The target is a nuclear transport factor 2 family protein from Gammaproteobacteria.

Target sequence: MTNLDIVKSTYEGKTSEENGKNLKRYITNETQWTEAAGFPYAGTYQGFDEIEKNVFVRLGSEWNGYNFAVEDYVAAGDKVFAYGSYSGTNKATGKFFKARVAHLWILKEGKIISFEQFVDSKTVSDVM

Starting minibinder: QYYYPFFRKNTKEAEIENIKQNLYGVYQGMKKGSIDAEEGIQEAYEFFKENYSEEMGEIIKELLEEAKKNKFSLDFEELFEELVKKYQ

Predicted complex (target, then binder):
Amino acid sequence: MTNLDIVKSTYEGKTSEENGKNLKRYITNETQWTEAAGFPYAGTYQGFDEIEKNVFVRLGSEWNGYNFAVEDYVAAGDKVFAYGSYSGTNKATGKFFKARVAHLWILKEGKIISFEQFVDSKTVSDVM
Amino acid sequence: QYYYPFFRKNTKEAEIENIKQNLYGVYQGMKKGSIDAEEGIQEAYEFFKENYSEEMGEIIKELLEEAKKNKFSLDFEELFEELVKKYQ
């Protein structure tokens, strides 16, 4: 599998459970996962358990229909860049949002060594 | 329950589920009175138009206007069944 194929498998499965299983397969205990400054879950987390606790569980509990609609990918060497838009509804306010986002994945030997989110954090926080 | 937010809409079923999840919050808020009905309908129209299609935006608007006239008597699952009938 190419680095692009690995990253695609975390977005393009039939269910979010399939995508999450694929992500867990390629994450290591050393993987550095950065949520952008200004995003509600901003910070750098190491390994799948920290990512799940600090990001994924909160996205699931605080939002309805939180989704990343991927537009395209750019792959070069050890890097894969995925870009598109987040959208969803905040559970507490009922407000809708749509925000531009990019994800930078860096891989080594078929494993994800880092992830960085770049996102319109103001648009997300304004609906909270 | 395991949640993973990165989900590309590759099937009609996945699209319908995403529509359902996004409609839920605004409908419940309007029904409970925590969201102003006029504002909620307009925001839903714009959101669904932008994220799906003009046709979807119009369907959502008509559905919520009718729900408002009926004082939000349907529960959400009943409302969503009406949406699915119209989305063909």

All structures and outcomes here come from computational predictions of the interface, not from measurements.

Introducing Q21H is predicted to lower binding. The binder's Gln21 hydrogen-bonds to the backbone of target Gly65. Histidine still rests there but loses the bond, as does binder Asn18, which may explain the drop.

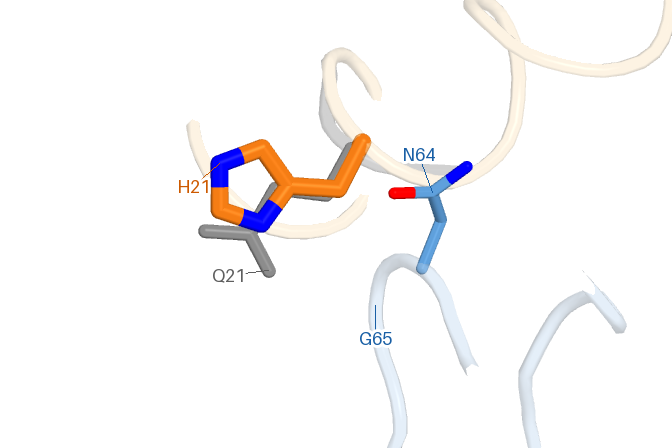
Q21H beside target Asn64 and Gly65, with the old side chain gray, the new one orange and target residues blue. In every panel, a dashed line is a polar contact in that particular model; the text goes by what most predictions agree on, which may be fewer bonds.

When Y4S+Q21T is applied, predicted binding weakens. The binder's Tyr4 hydrogen-bonds to target Thr10 and lies against Asn19, Gly20, Leu23 and Phe56. Serine is probably too small to replace that ring, but the mutant cannot be placed reliably, and either swap could be responsible.

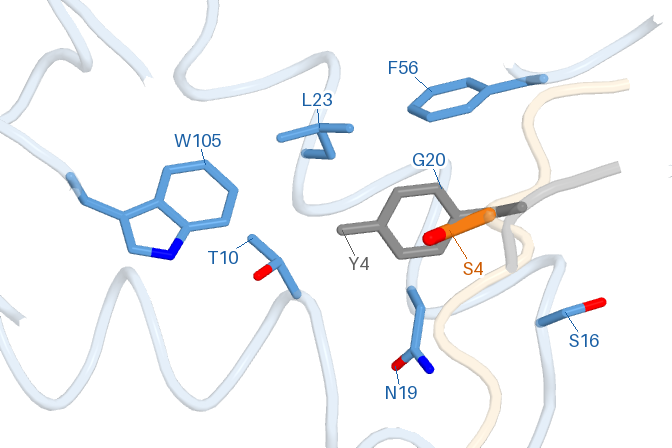
Y4S among target Thr10, Asn19, Gly20, Leu23 and Phe56.

If the binder is given K71N, it is predicted to bind better. Neither side chain at this loop position touches the target steadily. Binder Tyr2 gains contact with target Phe56, but nothing clearly links that to the swap. This mutant becomes the baseline.

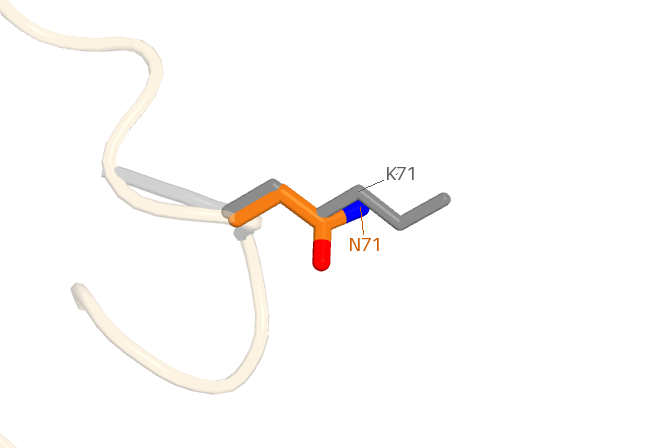
K71N, with no target residue near enough to draw.

The F6I+E50F mutant is predicted to engage the target far less strongly than the baseline. Binder Phe6 sits among the target's Tyr11, Trp33, Phe68, His103, Trp105 and Phe115, an aromatic pocket that the smaller, branched isoleucine only grazes. In helix 2, E50F also removes a salt bridge to target Lys98, so both losses may count.

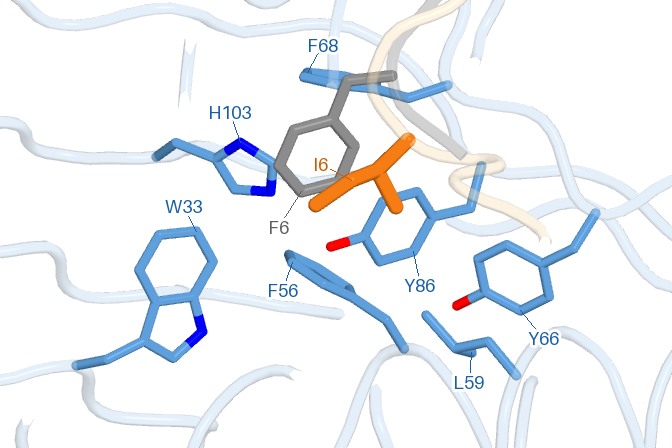
F6I among target Trp33, Phe68, Tyr86 and His103.

Adding E43D is expected to leave binding about the same. Either acid in helix 2 merely brushes target Phe96. Binder Tyr2 loses its hydrogen bond to target Gly20 at little apparent cost, and the baseline stands.

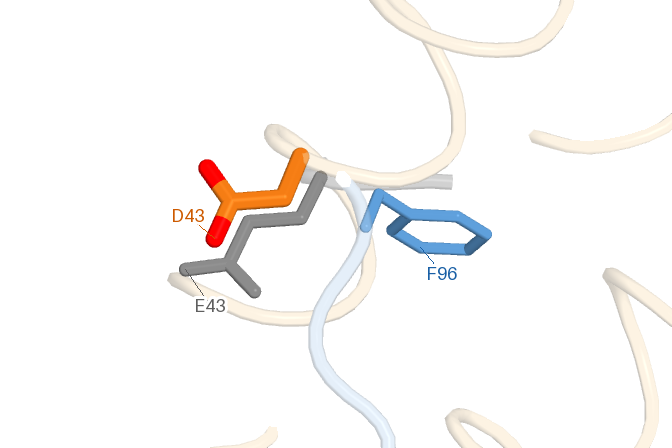
E43D beside target Phe96.

With G25I+E43V+F47L, predicted affinity falls sharply. Binder Phe47 normally leans on target Ser87 and Phe96. Losing its ring might hurt, as might added bulk at Gly25 in helix 1, but there is no dependable model of this complex to settle it.

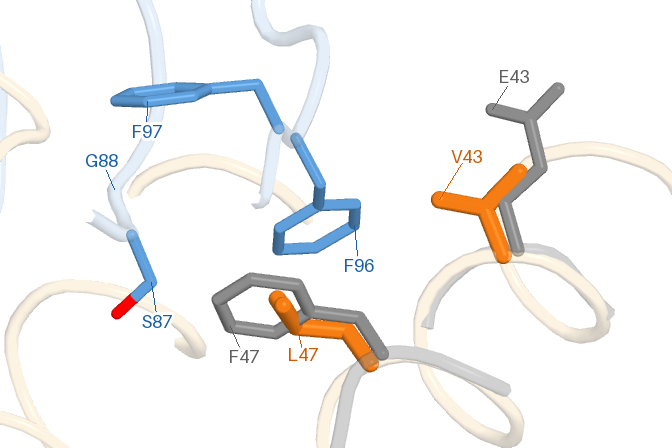
F47L and E43V laid onto the baseline's pose, near target Ser87, Phe96 and Phe97.

Introducing Y2F+F47Y is expected to lower binding. One ring loses a hydroxyl while another gains one: binder position 2 gives up its hydrogen bond to target Gly20, and position 47 makes one to target Ser87. Both keep their packing, so the contacts offer no clear cause.

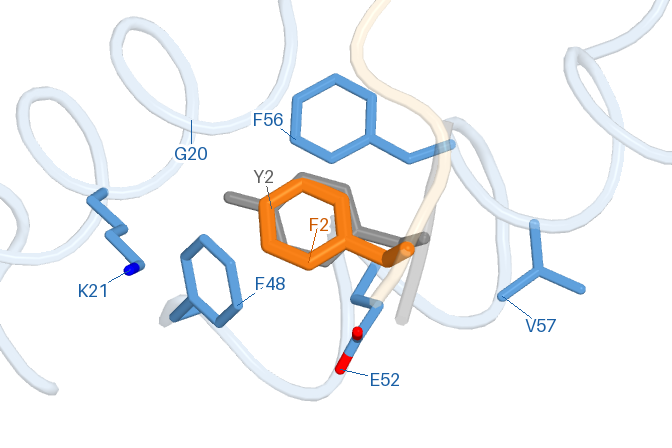
Y2F near target Gly20, Phe48, Glu52 and Phe56.

When Y3F+R8D is applied, computed binding stays roughly unchanged. That is surprising, since binder Tyr3 loses a hydrogen bond to target Tyr66, and Arg8 loses its salt bridge to target Glu12 and bonds to Tyr11 and Val70. A new bond from binder Asn10 to target Gly13 may partly compensate. The swaps are not kept.

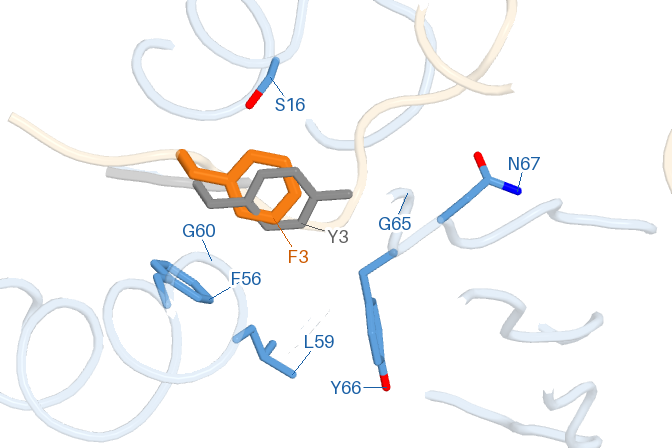
Y3F near target Leu59, Gly60 and Tyr66.

If the binder is given Q21E+F47Y, it is predicted to bind worse. Glutamate lacks the amide that donates a hydrogen bond to target Gly65, and binder Tyr2 and Tyr3 also shed contacts. A new bond from Tyr47 to the backbone of target Gly88 apparently does not make up the difference.

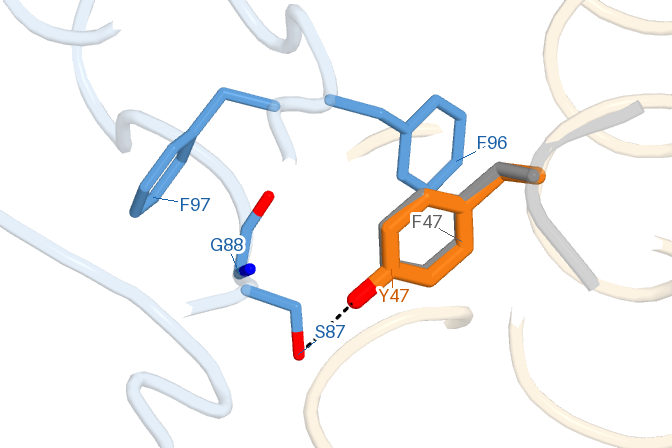
F47Y beside target Ser87, Gly88 and Phe96.

The E43N mutant is modelled as binding less strongly than the baseline. Asparagine skims target Phe96 just as glutamate does, so the contacts leave this unexplained.

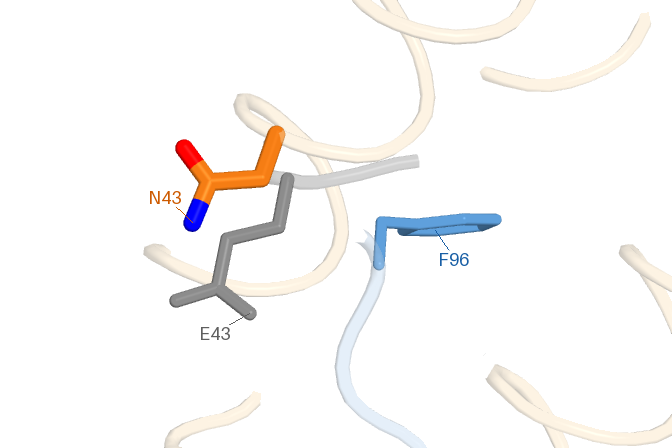
E43N next to target Phe96.

Adding N22M+G29V is expected to make binding tighter. In helix 1, Met22 trades asparagine's side-chain hydrogen bonds with target Thr89 for broader packing across Ser87, Gly88 and Phe96. Val29 reaches target Thr93 and Gly94, where glycine had no steady contact. Nonpolar coverage seems to suit this surface, though neither swap is tested alone. Both join the baseline.

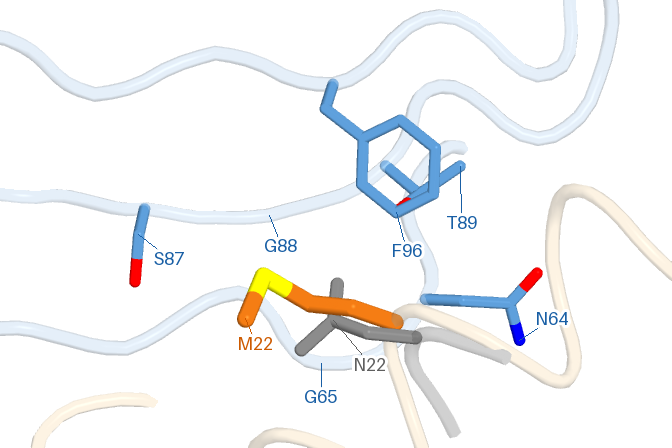
N22M against target Ser87, Gly88, Thr89 and Phe96.

With Q21E alone, predicted affinity improves, and the swap is kept. In this baseline, Gln21 no longer hydrogen-bonds to target Gly65, so glutamate may have less to lose than before, and F47Y is absent this time. Binder Tyr3 and Lys9 also gain hydrogen bonds to target Tyr66 and Asn67, respectively.

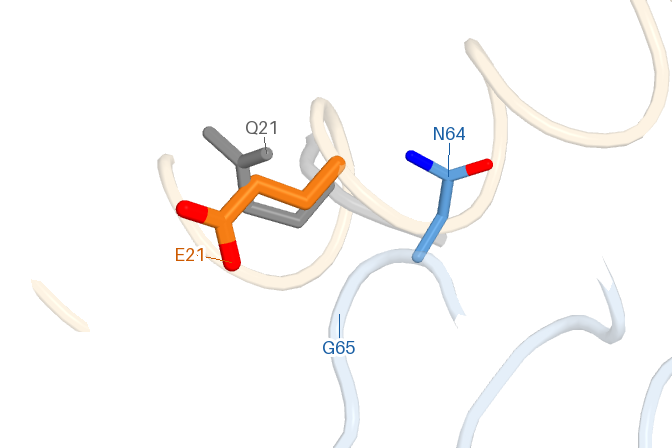
Q21E beside target Asn64 and Gly65.

Introducing F7M+R8L+N51I is predicted to lower binding greatly. Met7 touches target Thr15 but loses the ring's contact with Lys14 and Ser16, Leu8 cannot form the salt bridge to target Glu12, and Ile51 settles against target Lys98. The earlier R8D mutant tolerates losing that bridge, so it is probably not the whole explanation.

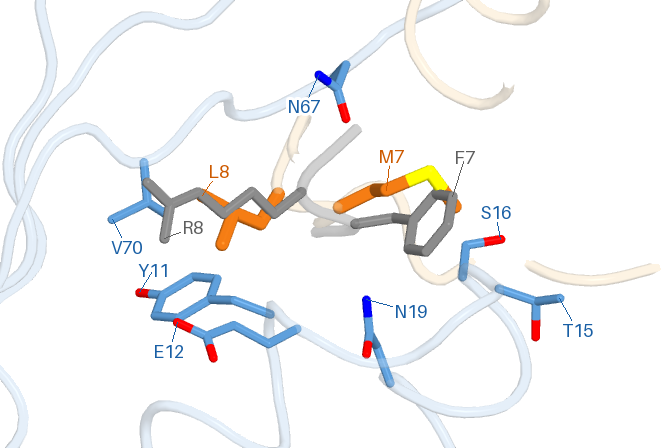
F7M and R8L near target Tyr11, Glu12, Thr15 and Val70.

When F7Q+K9L+M56Y is applied, predicted binding strengthens. Gln7 hydrogen-bonds to the backbone of target Lys14, while its own backbone bonds to target Asn67 and Phe68, plausibly tying the binder's loop to both a target loop and a strand. Leu9 exchanges a bond to target Asn67 for nonpolar contact with Ala69. Tyr56, in helix 3, makes no lasting target contact. All three enter the baseline, with their separate shares unknown.

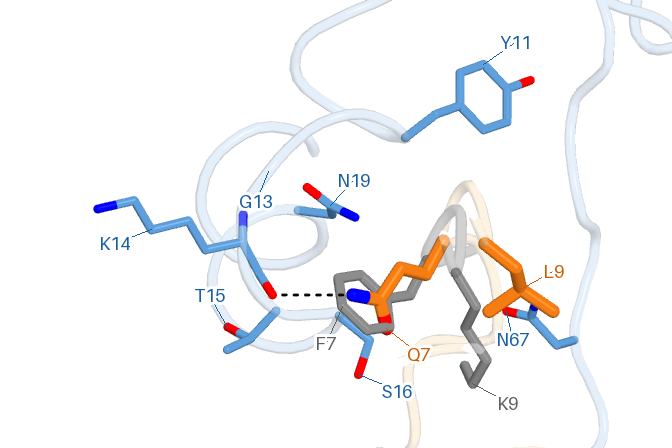
F7Q and K9L near target Lys14, Thr15 and Asn67.

If the binder is given V29E+F47R, it is expected to bind far worse. Val29 covers target Thr93 and Gly94, and Phe47 covers target Phe96, Phe97 and Lys98. Charges probably suit these packed sites poorly, though the mutant's placement is too uncertain to tell.

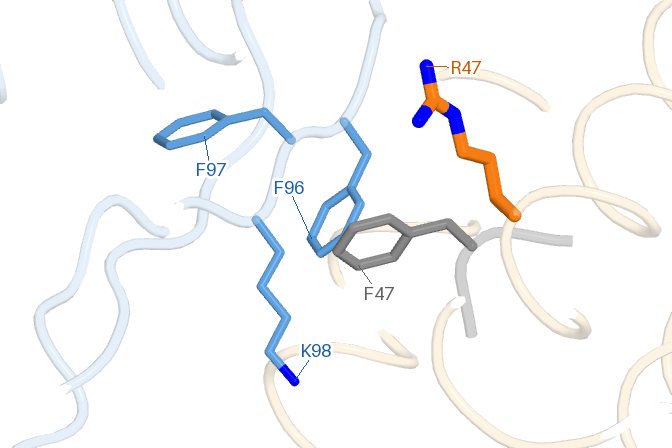
F47R beside target Phe96, Phe97 and Lys98.

The M22N+V26I+F47Y mutant is computed to bind much less strongly than the baseline. Asn22 regains hydrogen bonds to target Thr89 but loses methionine's contact with Gly65 and Ser87. Ile26 keeps valine's partners, while Tyr47 loses touch with target Lys98. Packing may matter more here than extra hydrogen bonds.

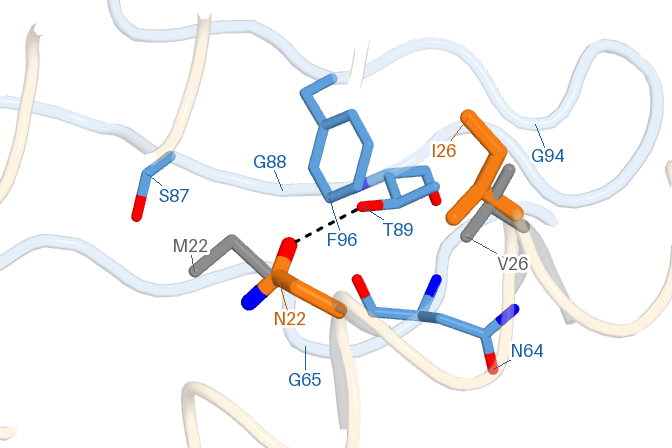
M22N and V26I near target Gly88, Thr89, Gly94 and Phe96.

Adding Q7N+R8V+M22Y is expected to make binding much weaker. The swaps shorten a hydrogen-bonding side chain, remove the charge paired with target Glu12, and put a bulky ring where flexible methionine fits. Any could hurt, and no trustworthy structure shows which does.

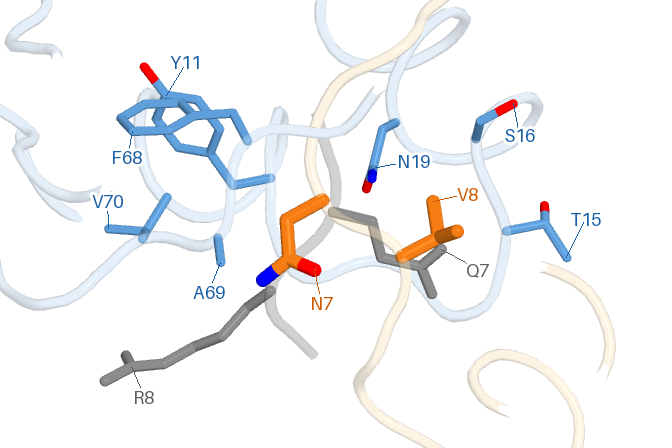
Q7N and R8V near target Tyr11, Thr15, Phe68 and Val70.

With L9K+A44R, predicted affinity drops steeply. Lys9 contacts target Asn67 instead of Ala69, while Arg44 stays on target Phe96 and adds a hydrogen bond to Gly94. Meanwhile binder Tyr4, Pro5 and Phe6 lose contacts with target Ser16, Phe68 and Trp33, respectively, suggesting that the loop sits less snugly.

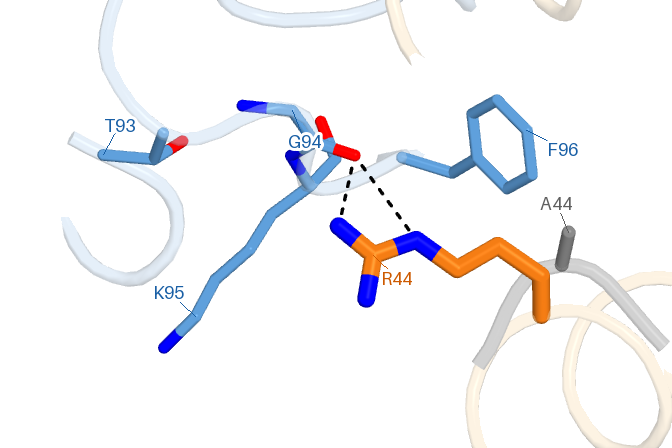
A44R beside target Gly94, Lys95 and Phe96.

The best design carries F7Q+K9L+Q21E+N22M+G29V+M56Y+K71N. Its interface is modelled with confidence, and it is predicted to bind far better than the start.

Final sequence: QYYYPFQRLNTKEAEIENIKEMLYGVYQVMKKGSIDAEEGIQEAYEFFKENYSEEYGEIIKELLEEAKKNNFSLDFEELFEELVKKYQ

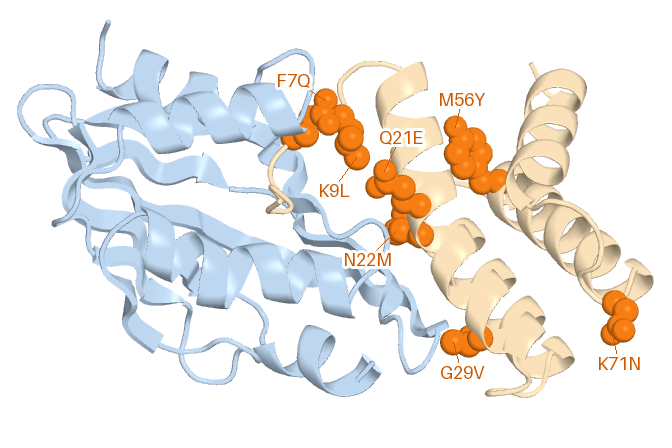
The final complex, with the target pale blue, the binder pale orange and side chains that differ from the start as orange spheres.

For this target, the predictions favor a binder with two grips. One is the N-terminal loop, with tyrosines at positions 2 and 4, Pro5 against the target's Phe56, Leu59 and Tyr66, and Phe6 filling the aromatic pocket. Hydrogen-bonding Gln7 and nonpolar Leu9 do well together. Arg8 pairs with target Glu12, although that bridge can be dispensable.

The other grip is a nonpolar helical face around target Phe96, built from binder Met22, Leu23, Val26, Val29, Ala44, Phe47 and Phe48. The predictions disfavor mutants that shrink the rings at binder positions 4 and 6, put charges on this face, or replace Phe47, even with tyrosine. Each of those warnings rests on combined swaps, so none isolates a single side chain.